The target was dynein light chain roadblock.

Target sequence: MTPVEETLKRIQSHKGVIGTMVVNAEGIPIRTTLDNSTTVQYAGLLHHLTMKAKSTVRDIDPQNDLTFLRIRSKKHEIMVAPDKEYLLIVIQNPCE

Starting antibody Fv, numbered sequentially along each chain: VH: EVTLKESGPALVKPTQTLTLTCTFSGFSVSSLDFAAGWIRQPPGKALEWLANIVWNDIEHYNPSLKNRLTISKDTSKNQVVLTMTNMDPVDTATYYCARIDVIQFDVWGQGTMVTVSS VL: DIQMTQSPSSLSASVGDRVTITCLASEDIGKYVAWYQQKPGKAPKLLIYAAKILHSGVPSRFSGSGSGTDYTLTISSLQPEDFATYYCQQTYTNTFTFGGGTKVEIK

Predicted structure:
């Protein structure tokens, strides 16, 4: 079991976590705890959004880099952490 | 090394219920990234997907066979189980179980031939 | 359901030939295609996923390409051990669909 897989299992065990996935630089899921259609939809959408967020951070300040993206909606909170060429994605219930 | 082995009857009479088991070795069906499915292949014909199950017991079924299929897992035996009701001679096929790695079938069992006849 | 139409249904080729197999999806599947090899009497074996990514241990003579609805498996230099039937499969939805298969025979 890789260090990434151990990290995902630890995160998945936390209260309120609905699912976890890892997406590569091309937006392809390479690890998931979710079903096919959810995995494919979330991977594509979140990869696209994160690339825009990275571009935005660098356009505002070329010496800066995106390290973390958090999206809170009525039903979910989605956290995206870029790690080298990968995106670590966590979907959870909203926290106060 | 992950291996899968199908087991069940080689011969089933029409109208009977088929139960097949898939035993996992080298991988736990309780894993948080567990997913698996069943696929069949009539002699000389194409592959047909039947059902899959995910670690949290979410199940998906081939719509044309949905009312005849049940998939489940038995964590105490490290197995996935397929039940198919009302067997007919057209259901004669080799039945495979396979692990789903992310969204594709990466490890397959050897398959088990099931013949449906009187 | 998403239909996968695979062509040709069979082909004959000589060792060393370039072989191309195509698969058409009934709707855009976002490059979520897997390719499998099945030798007579054996279970299928994963070759390629996400349209173009080689599964571990697969020889580099195998490649995949395509987008939208049109996908292709290519064997750049056919070897004797490549005699088999090849299947595409969409992995875009929870209701997996296989192509009809392409039987590759060596002349």
């Amino acid at each position: 079991m890789t260090p990434v897989e151990e990290t995902l299992k630890r995160i998945q065990s936390h209260k309120g976590v609905i699912g976890t996935m890892v997406v590569n630089a091309e937006g392809i899921p390479i690890r998931t705890t979710l079903d096919n259609s959810t995995t494919v939809q979330y991977a594509g959408l979140l990869h696209h959004l994160t690339m825009k967020a990275k571009s935005t951070v660098r356009d505002i300040d070329p010496q800066n880099d995106l390290t973390f993206l958090r999206i809170r909606s009525k039903k979910h909170e989605i956290m995206v952490a870029p790690d080298k060429e990968y995106l670590l994605i966590v979907i959870q219930n909203p926290c106060e | 090394e992950v291996t899968l082995k199908e087991s069940g009857p080689a011969l089933v009479k029409p109208t009977q219920t088929l139960t097949l088991t898939c035993t996992f070795s080298g991988f736990s069906v309780s894993s948080l990234d567990f997913a698996a499915g069943w696929i069949r292949q009539p002699p000389g014909k194409a592959l047909e997907w039947l059902a899959n199950i995910v670690w949290n017991d979410i199940e998906h079924y081939n719509p044309s066979l949905k009312n005849r299929l049940t998939i489940s897992k038995d964590t105490s035996k490290n197995q996935v189980v397929l039940t198919m009701t009302n067997m007919d001679p057209v259901d004669t096929a080799t039945y495979y179980c396979a692990r789903i790695d992310v969204i594709q079938f990466d490890v397959w069992g050897q398959g088990t031939m099931v013949t449906v006849s009187s | 359901d998403i239909q996968m139409t695979q062509s040709p249904s069979s082909l004959s080729a000589s060792v060393g030939d370039r072989v191309t197999i195509t698969c058409l999806a009934s709707e855009d599947i976002g490059k979520y295609v897997a390719w499998y090899q099945q030798k007579p009497g054996k279970a299928p074996k994963l070759l390629i996923y996400a349209a173009k990514i080689l599964h571990s241990g697969v020889p580099s003579r195998f490649s995949g390409s395509g987008s939208g609805t049109d996908y292709t498996l290519t064997i750049s230099s056919l070897q004797p051990e490549d005699f088999a039937t090849y299947y595409c499969q969409q992995t875009y939805t929870n209701t997996f669909t296989f192509g009809g298969g392409t039987k590759v025979e060596i002349k």

All structures and binding effects here are computed estimates, and it would take experiments to confirm them.

## Round 1: VH V102I

VH V102, in CDR-H3, rested against target P29, I30 and T32. With V102I, predicted binding deteriorated sharply versus the parent sequence, the best design so far. The variant had no reliable bound structure, but the extra methyl group may have overfilled a snug site. Valine stayed.

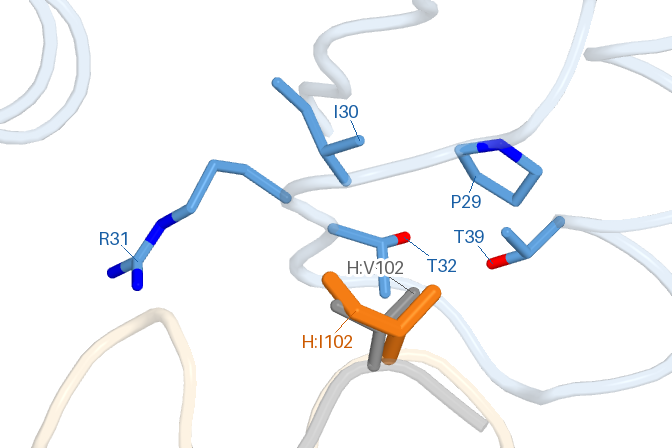
VH V102I beside target P29, I30, R31, T32 and T39, with the old side chain gray, the new one orange and the target blue. Each close-up shows one of several predicted models, with close polar atoms joined by dashes; the text counts only contacts that most of the models share.

## Round 2: VH H60Y

VH H60, in CDR-H2, hydrogen-bonded to target D35. H60Y made predicted binding weaker and was dropped. The tyrosine's placement was uncertain, though its longer reach may have put the hydroxyl beyond the spot where histidine met the carboxylate.

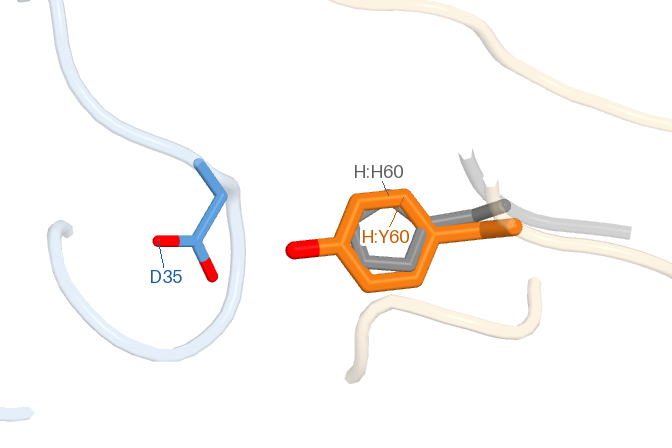
VH H60Y next to target D35.

## Round 3: VL A50G

VL A50, in CDR-L2, touched target I28. When A50G was made, predicted binding went down steeply, so alanine remained. No dependable complex emerged. Glycine lacks the methyl group and loosens the backbone, and either effect could have mattered.

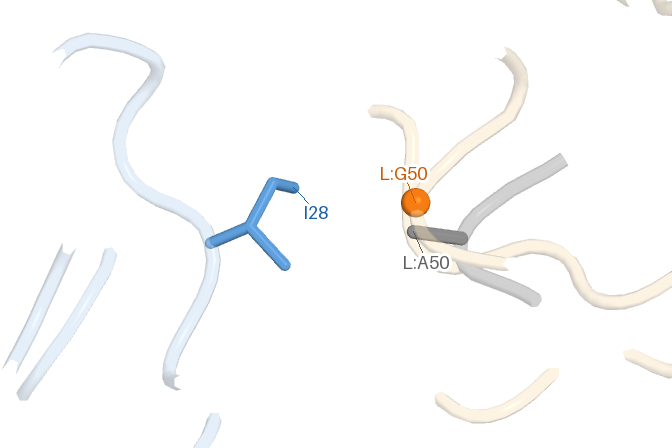
VL A50G beside target I28.

## Round 4: VH L32Y

VH L32, in CDR-H1, lay against K9 and Q12 on a target helix. With L32Y, predicted binding improved over the parent sequence, and the mutation was carried forward. The tyrosine contacted target Q12 and S13. A broad ring with a polar tip probably suited this polar surface better than leucine did.

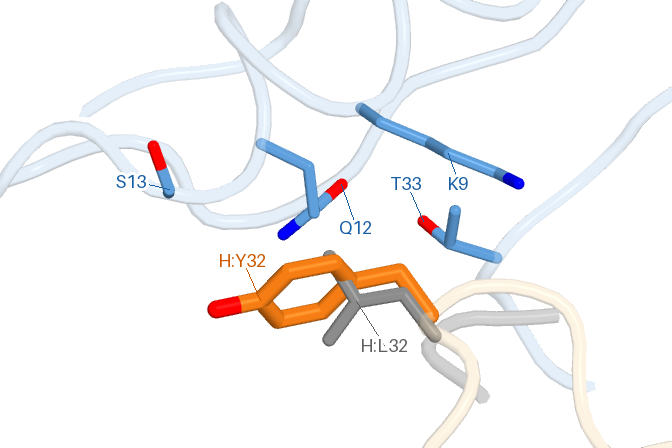
VH L32Y with target K9, Q12, S13 and T33.

## Round 5: VL F96W

VL F96, in CDR-L3, pressed against target N36. F96W made predicted binding much weaker and was discarded. Its contacts could not be assigned with confidence. VH I103, VL T91 and VL N94 also gathered around target N36, perhaps leaving no room for a larger ring system.

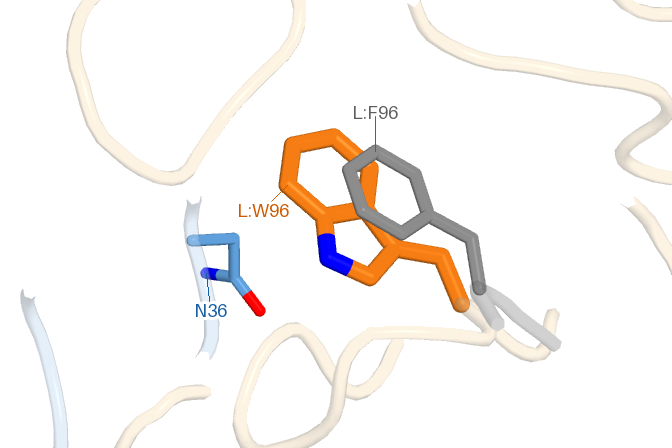
VL F96W near target N36.

## Round 6: VH V102L

VH V102L replaced the valine nestled against target P29, I30 and T32. With leucine there, predicted binding went far down, and valine was retained. The bound arrangement was again uncertain. Isoleucine and leucine branch differently but both add a carbon, which suggested that size was the limit.

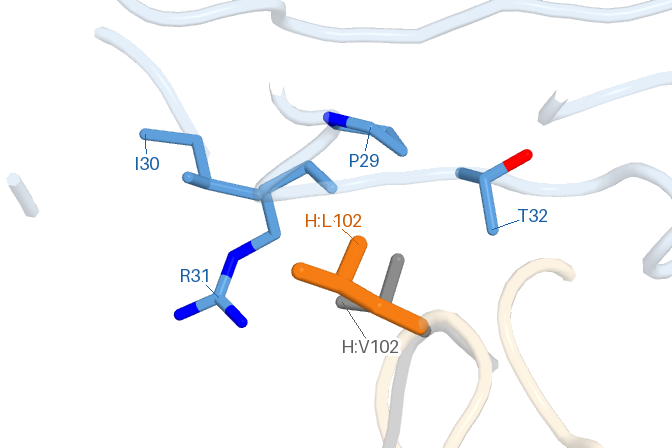
VH V102L, overlaid on the parent's pose, with target P29, I30, R31 and T32.

## Round 7: VL N94R

VL N94, in CDR-L3, sat against target D35 and S37, hydrogen-bonding to both and to the backbone of target N36 and S37. With N94R, predicted binding deteriorated badly versus the parent sequence, which stood unchanged. No convincing pose was found. Arginine was probably too long to reproduce these close-range bonds at the start of a target helix.

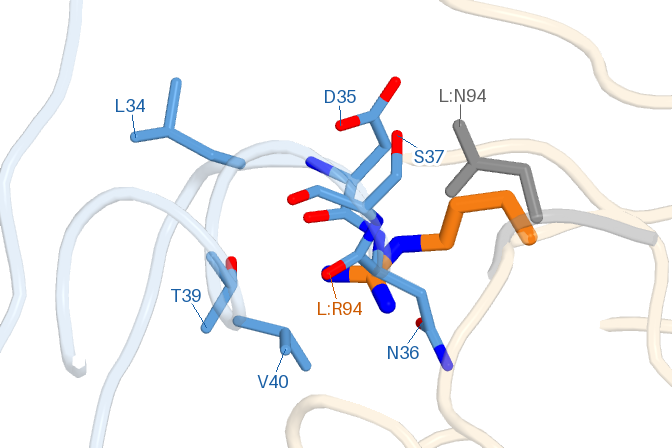
VL N94R, overlaid on the parent's pose, near target D35, N36, S37 and their neighbors.

## Round 8: VL F96L

VL F96L removed the aromatic ring that leaned on target N36. It made predicted binding stronger and joined the parent sequence.

The leucine only grazed target N36. Elsewhere, VH Y32 gained contacts with target L8, K9 and T33, while VH W55 lost its hydrogen bond to the target T33 backbone. Together with the tryptophan result, this suggested that less bulk at VL 96 let the Fv settle more comfortably against the target.

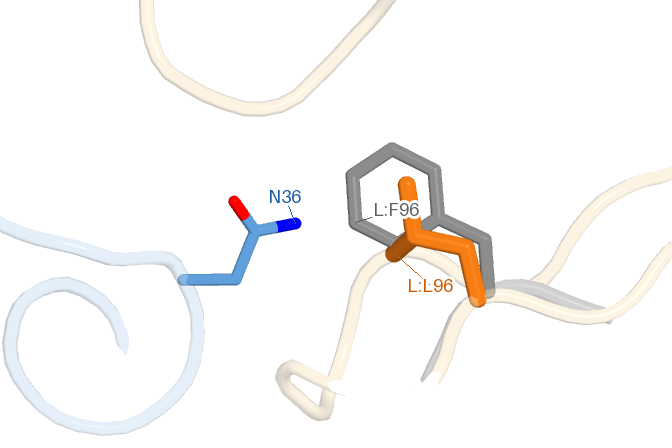
VL F96L near target N36.

## Round 9: VL N94T

VL N94 retained its bonds to target D35, N36 and S37, and its own backbone now also bonded to S37. When N94T was made, predicted binding fell sharply, so asparagine stayed. The complex could not be modelled reliably. Threonine is polar too, but its short, branched side chain probably could not stand in for an amide.

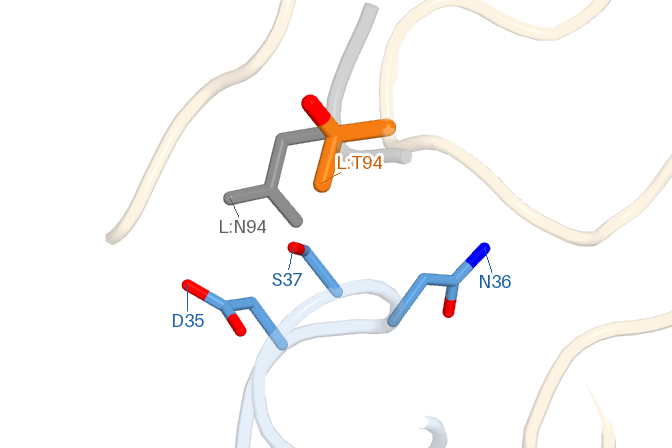
VL N94T with target D35, N36 and S37.

## Round 10: VL T91R

VL T91, in CDR-L3, hydrogen-bonded through its backbone to target N36. With T91R, predicted binding deteriorated greatly versus the parent sequence, and the mutation was dropped. There was no trustworthy structure to inspect. Arginine offers the same backbone atoms, but its bulk or charge may have pushed the loop out of position.

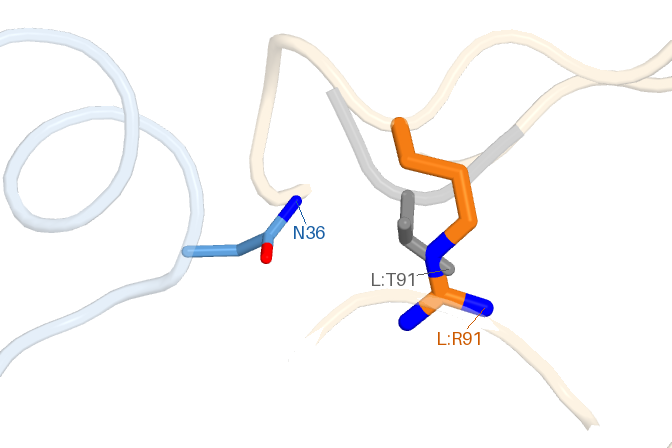
VL T91R beside target N36.

## Round 11: VL N94S

VL N94S shortened the side chain engaging target D35, N36 and S37. It made predicted binding weaker and was not kept. Serine preserved the hydrogen bonds at this position but lost the packing against target D35 and S37, and VH H60 lost its bond to D35. Filling the space apparently mattered alongside hydrogen bonding.

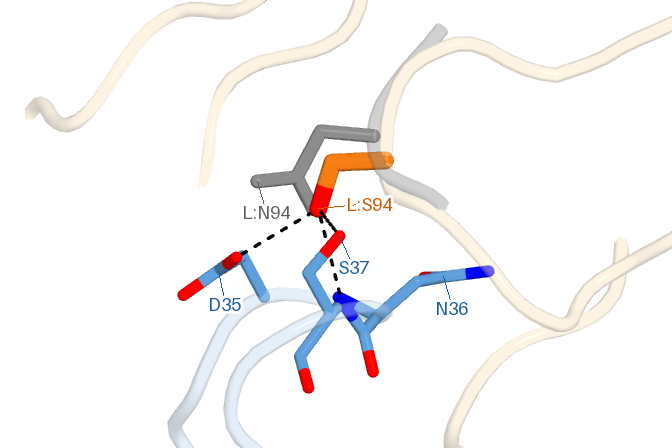
VL N94S with target D35, N36 and S37.

## Round 12: VL N94Q

VL N94Q kept the amide that met target D35, N36 and S37, but moved it one carbon farther out. When this mutation was made, predicted binding dropped steeply, and the parent sequence stood.

Glutamine still bonded to the backbone of target N36 and S37 but lost asparagine's other contacts, while VH W55 regained its bond to the target T33 backbone. The extra length probably put the amide out of register with target D35 and S37.

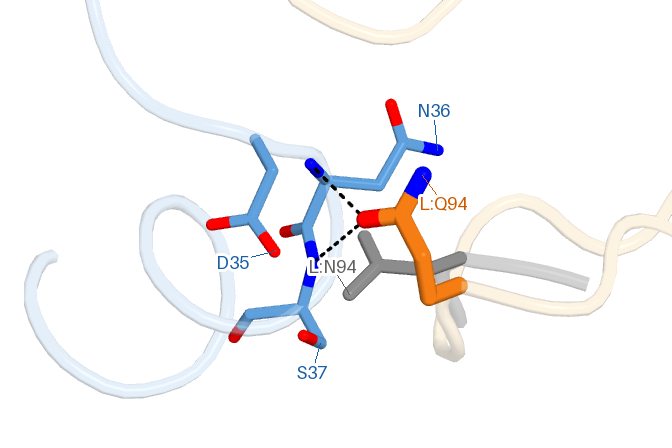
VL N94Q with target D35, N36 and S37.

## Round 13: VH V54Y

VH V54, in CDR-H2, had no consistent contact with the target. With V54Y, predicted binding improved over the parent sequence, and the mutation was adopted. Tyrosine reached target D35 and lay against it, and VH W55 recovered its hydrogen bond to the target T33 backbone. The ring likely bridged a gap that valine could not.

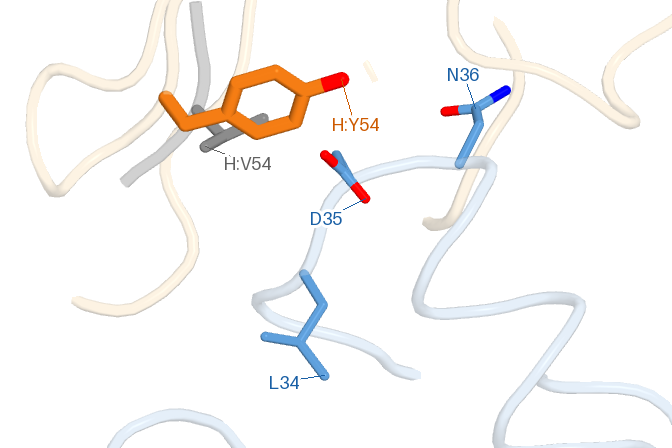
VH V54Y beside target L34, D35 and N36.

## Round 14: VL N94S with VH Y54

VL N94S was tried on the updated parent sequence, where asparagine still held target D35, N36 and S37. It made predicted binding much weaker and was discarded. This time no reliable pose emerged, so contacts could not explain why the penalty was larger than before.

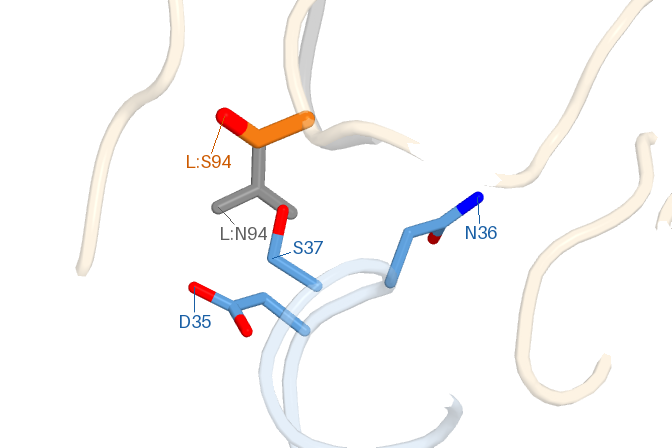
VL N94S, overlaid on the parent's pose, with target D35, N36 and S37.

## Round 15: VL Y92I

VL Y92, in CDR-L3, rested on target V40. When Y92I was made, predicted binding went down sharply, so tyrosine remained. Isoleucine still touched target V40, and VL Y32 even gained a contact with target I28. These contacts did not explain the loss, although the ring's flat shape may have mattered.

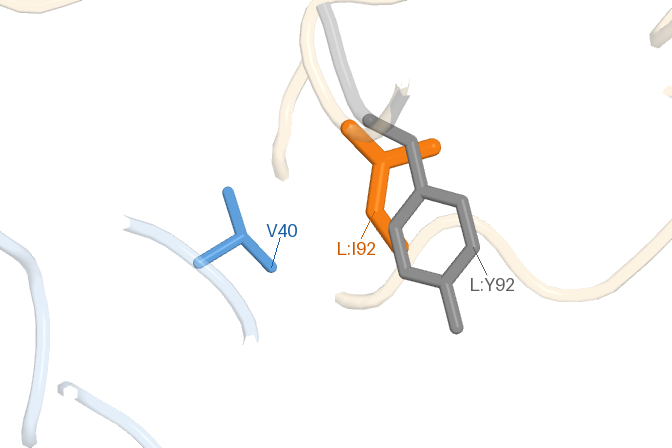
VL Y92I next to target V40.

## Round 16: VH I58K

VH I58, in CDR-H2, made no lasting contact with the target. With I58K, predicted binding improved over the parent sequence, and the mutation was kept. Lysine formed a salt bridge with target D35, the likely source of the gain. VL A50 lost its contact with target I28, hinting that the earlier glycine penalty involved more than that contact.

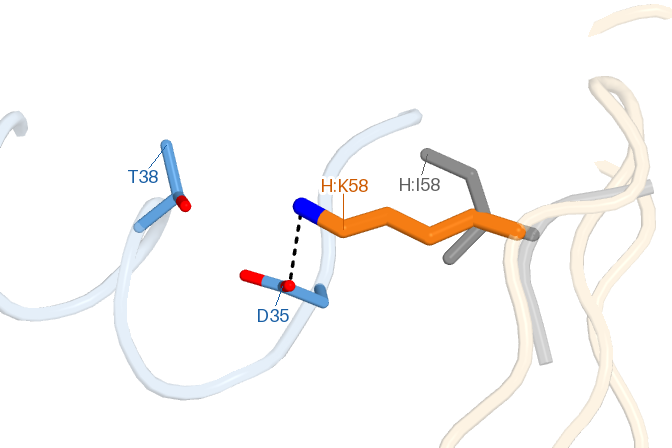
VH I58K with target D35 and T38.

## The resulting design

The best design combined VH L32Y, V54Y and I58K with VL F96L. It was predicted to bind far better than the start, with a confidently modelled interface.

Final sequence: VH: EVTLKESGPALVKPTQTLTLTCTFSGFSVSSYDFAAGWIRQPPGKALEWLANIYWNDKEHYNPSLKNRLTISKDTSKNQVVLTMTNMDPVDTATYYCARIDVIQFDVWGQGTMVTVSS VL: DIQMTQSPSSLSASVGDRVTITCLASEDIGKYVAWYQQKPGKAPKLLIYAAKILHSGVPSRFSGSGSGTDYTLTISSLQPEDFATYYCQQTYTNTLTFGGGTKVEIK

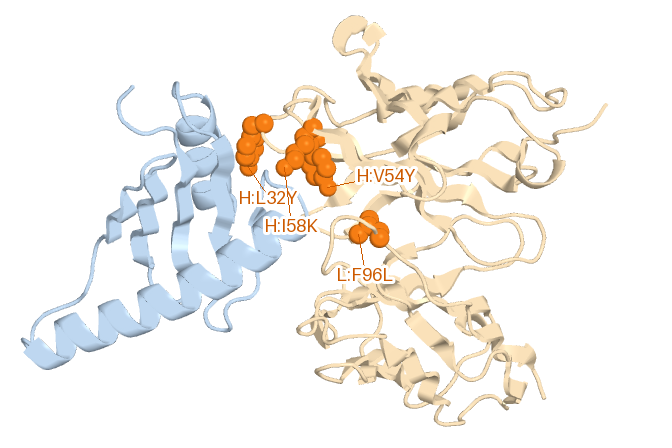
The final complex, with the target pale blue, the binder pale orange and the side chains that differ from the start as orange spheres.

## What this target wanted

The predictions favored a binder built around target D35, N36 and S37. Asparagine at VL 94 outranked every replacement tried, while the backbones of VL T91 and VH I103 hydrogen-bonded to target N36. Target D35 was best served by a hydrogen-bonding histidine at VH 60, a tyrosine ring at VH 54 and a positively charged lysine at VH 58.

Around that center, the predictions favored a compact valine at VH 102 against target P29, I30 and T32, tyrosine at VH 32 along the helix bearing target L8, K9 and Q12, and tyrosine at VL 92 over target V40. VH W55 met target Q12 and T33, VL Y32 met target P29 and V40, and VL K52 paired with target E26, though none of these three was varied.

The changes to avoid, by these predictions, were extra bulk at VH 102, VH 60 or VL 91, glycine at VL 50 and isoleucine at VL 92. At VL 96, leucine was preferred to either aromatic residue. Larger side chains seemed to help where there was a gap to reach across, and to hurt where the fit was already close.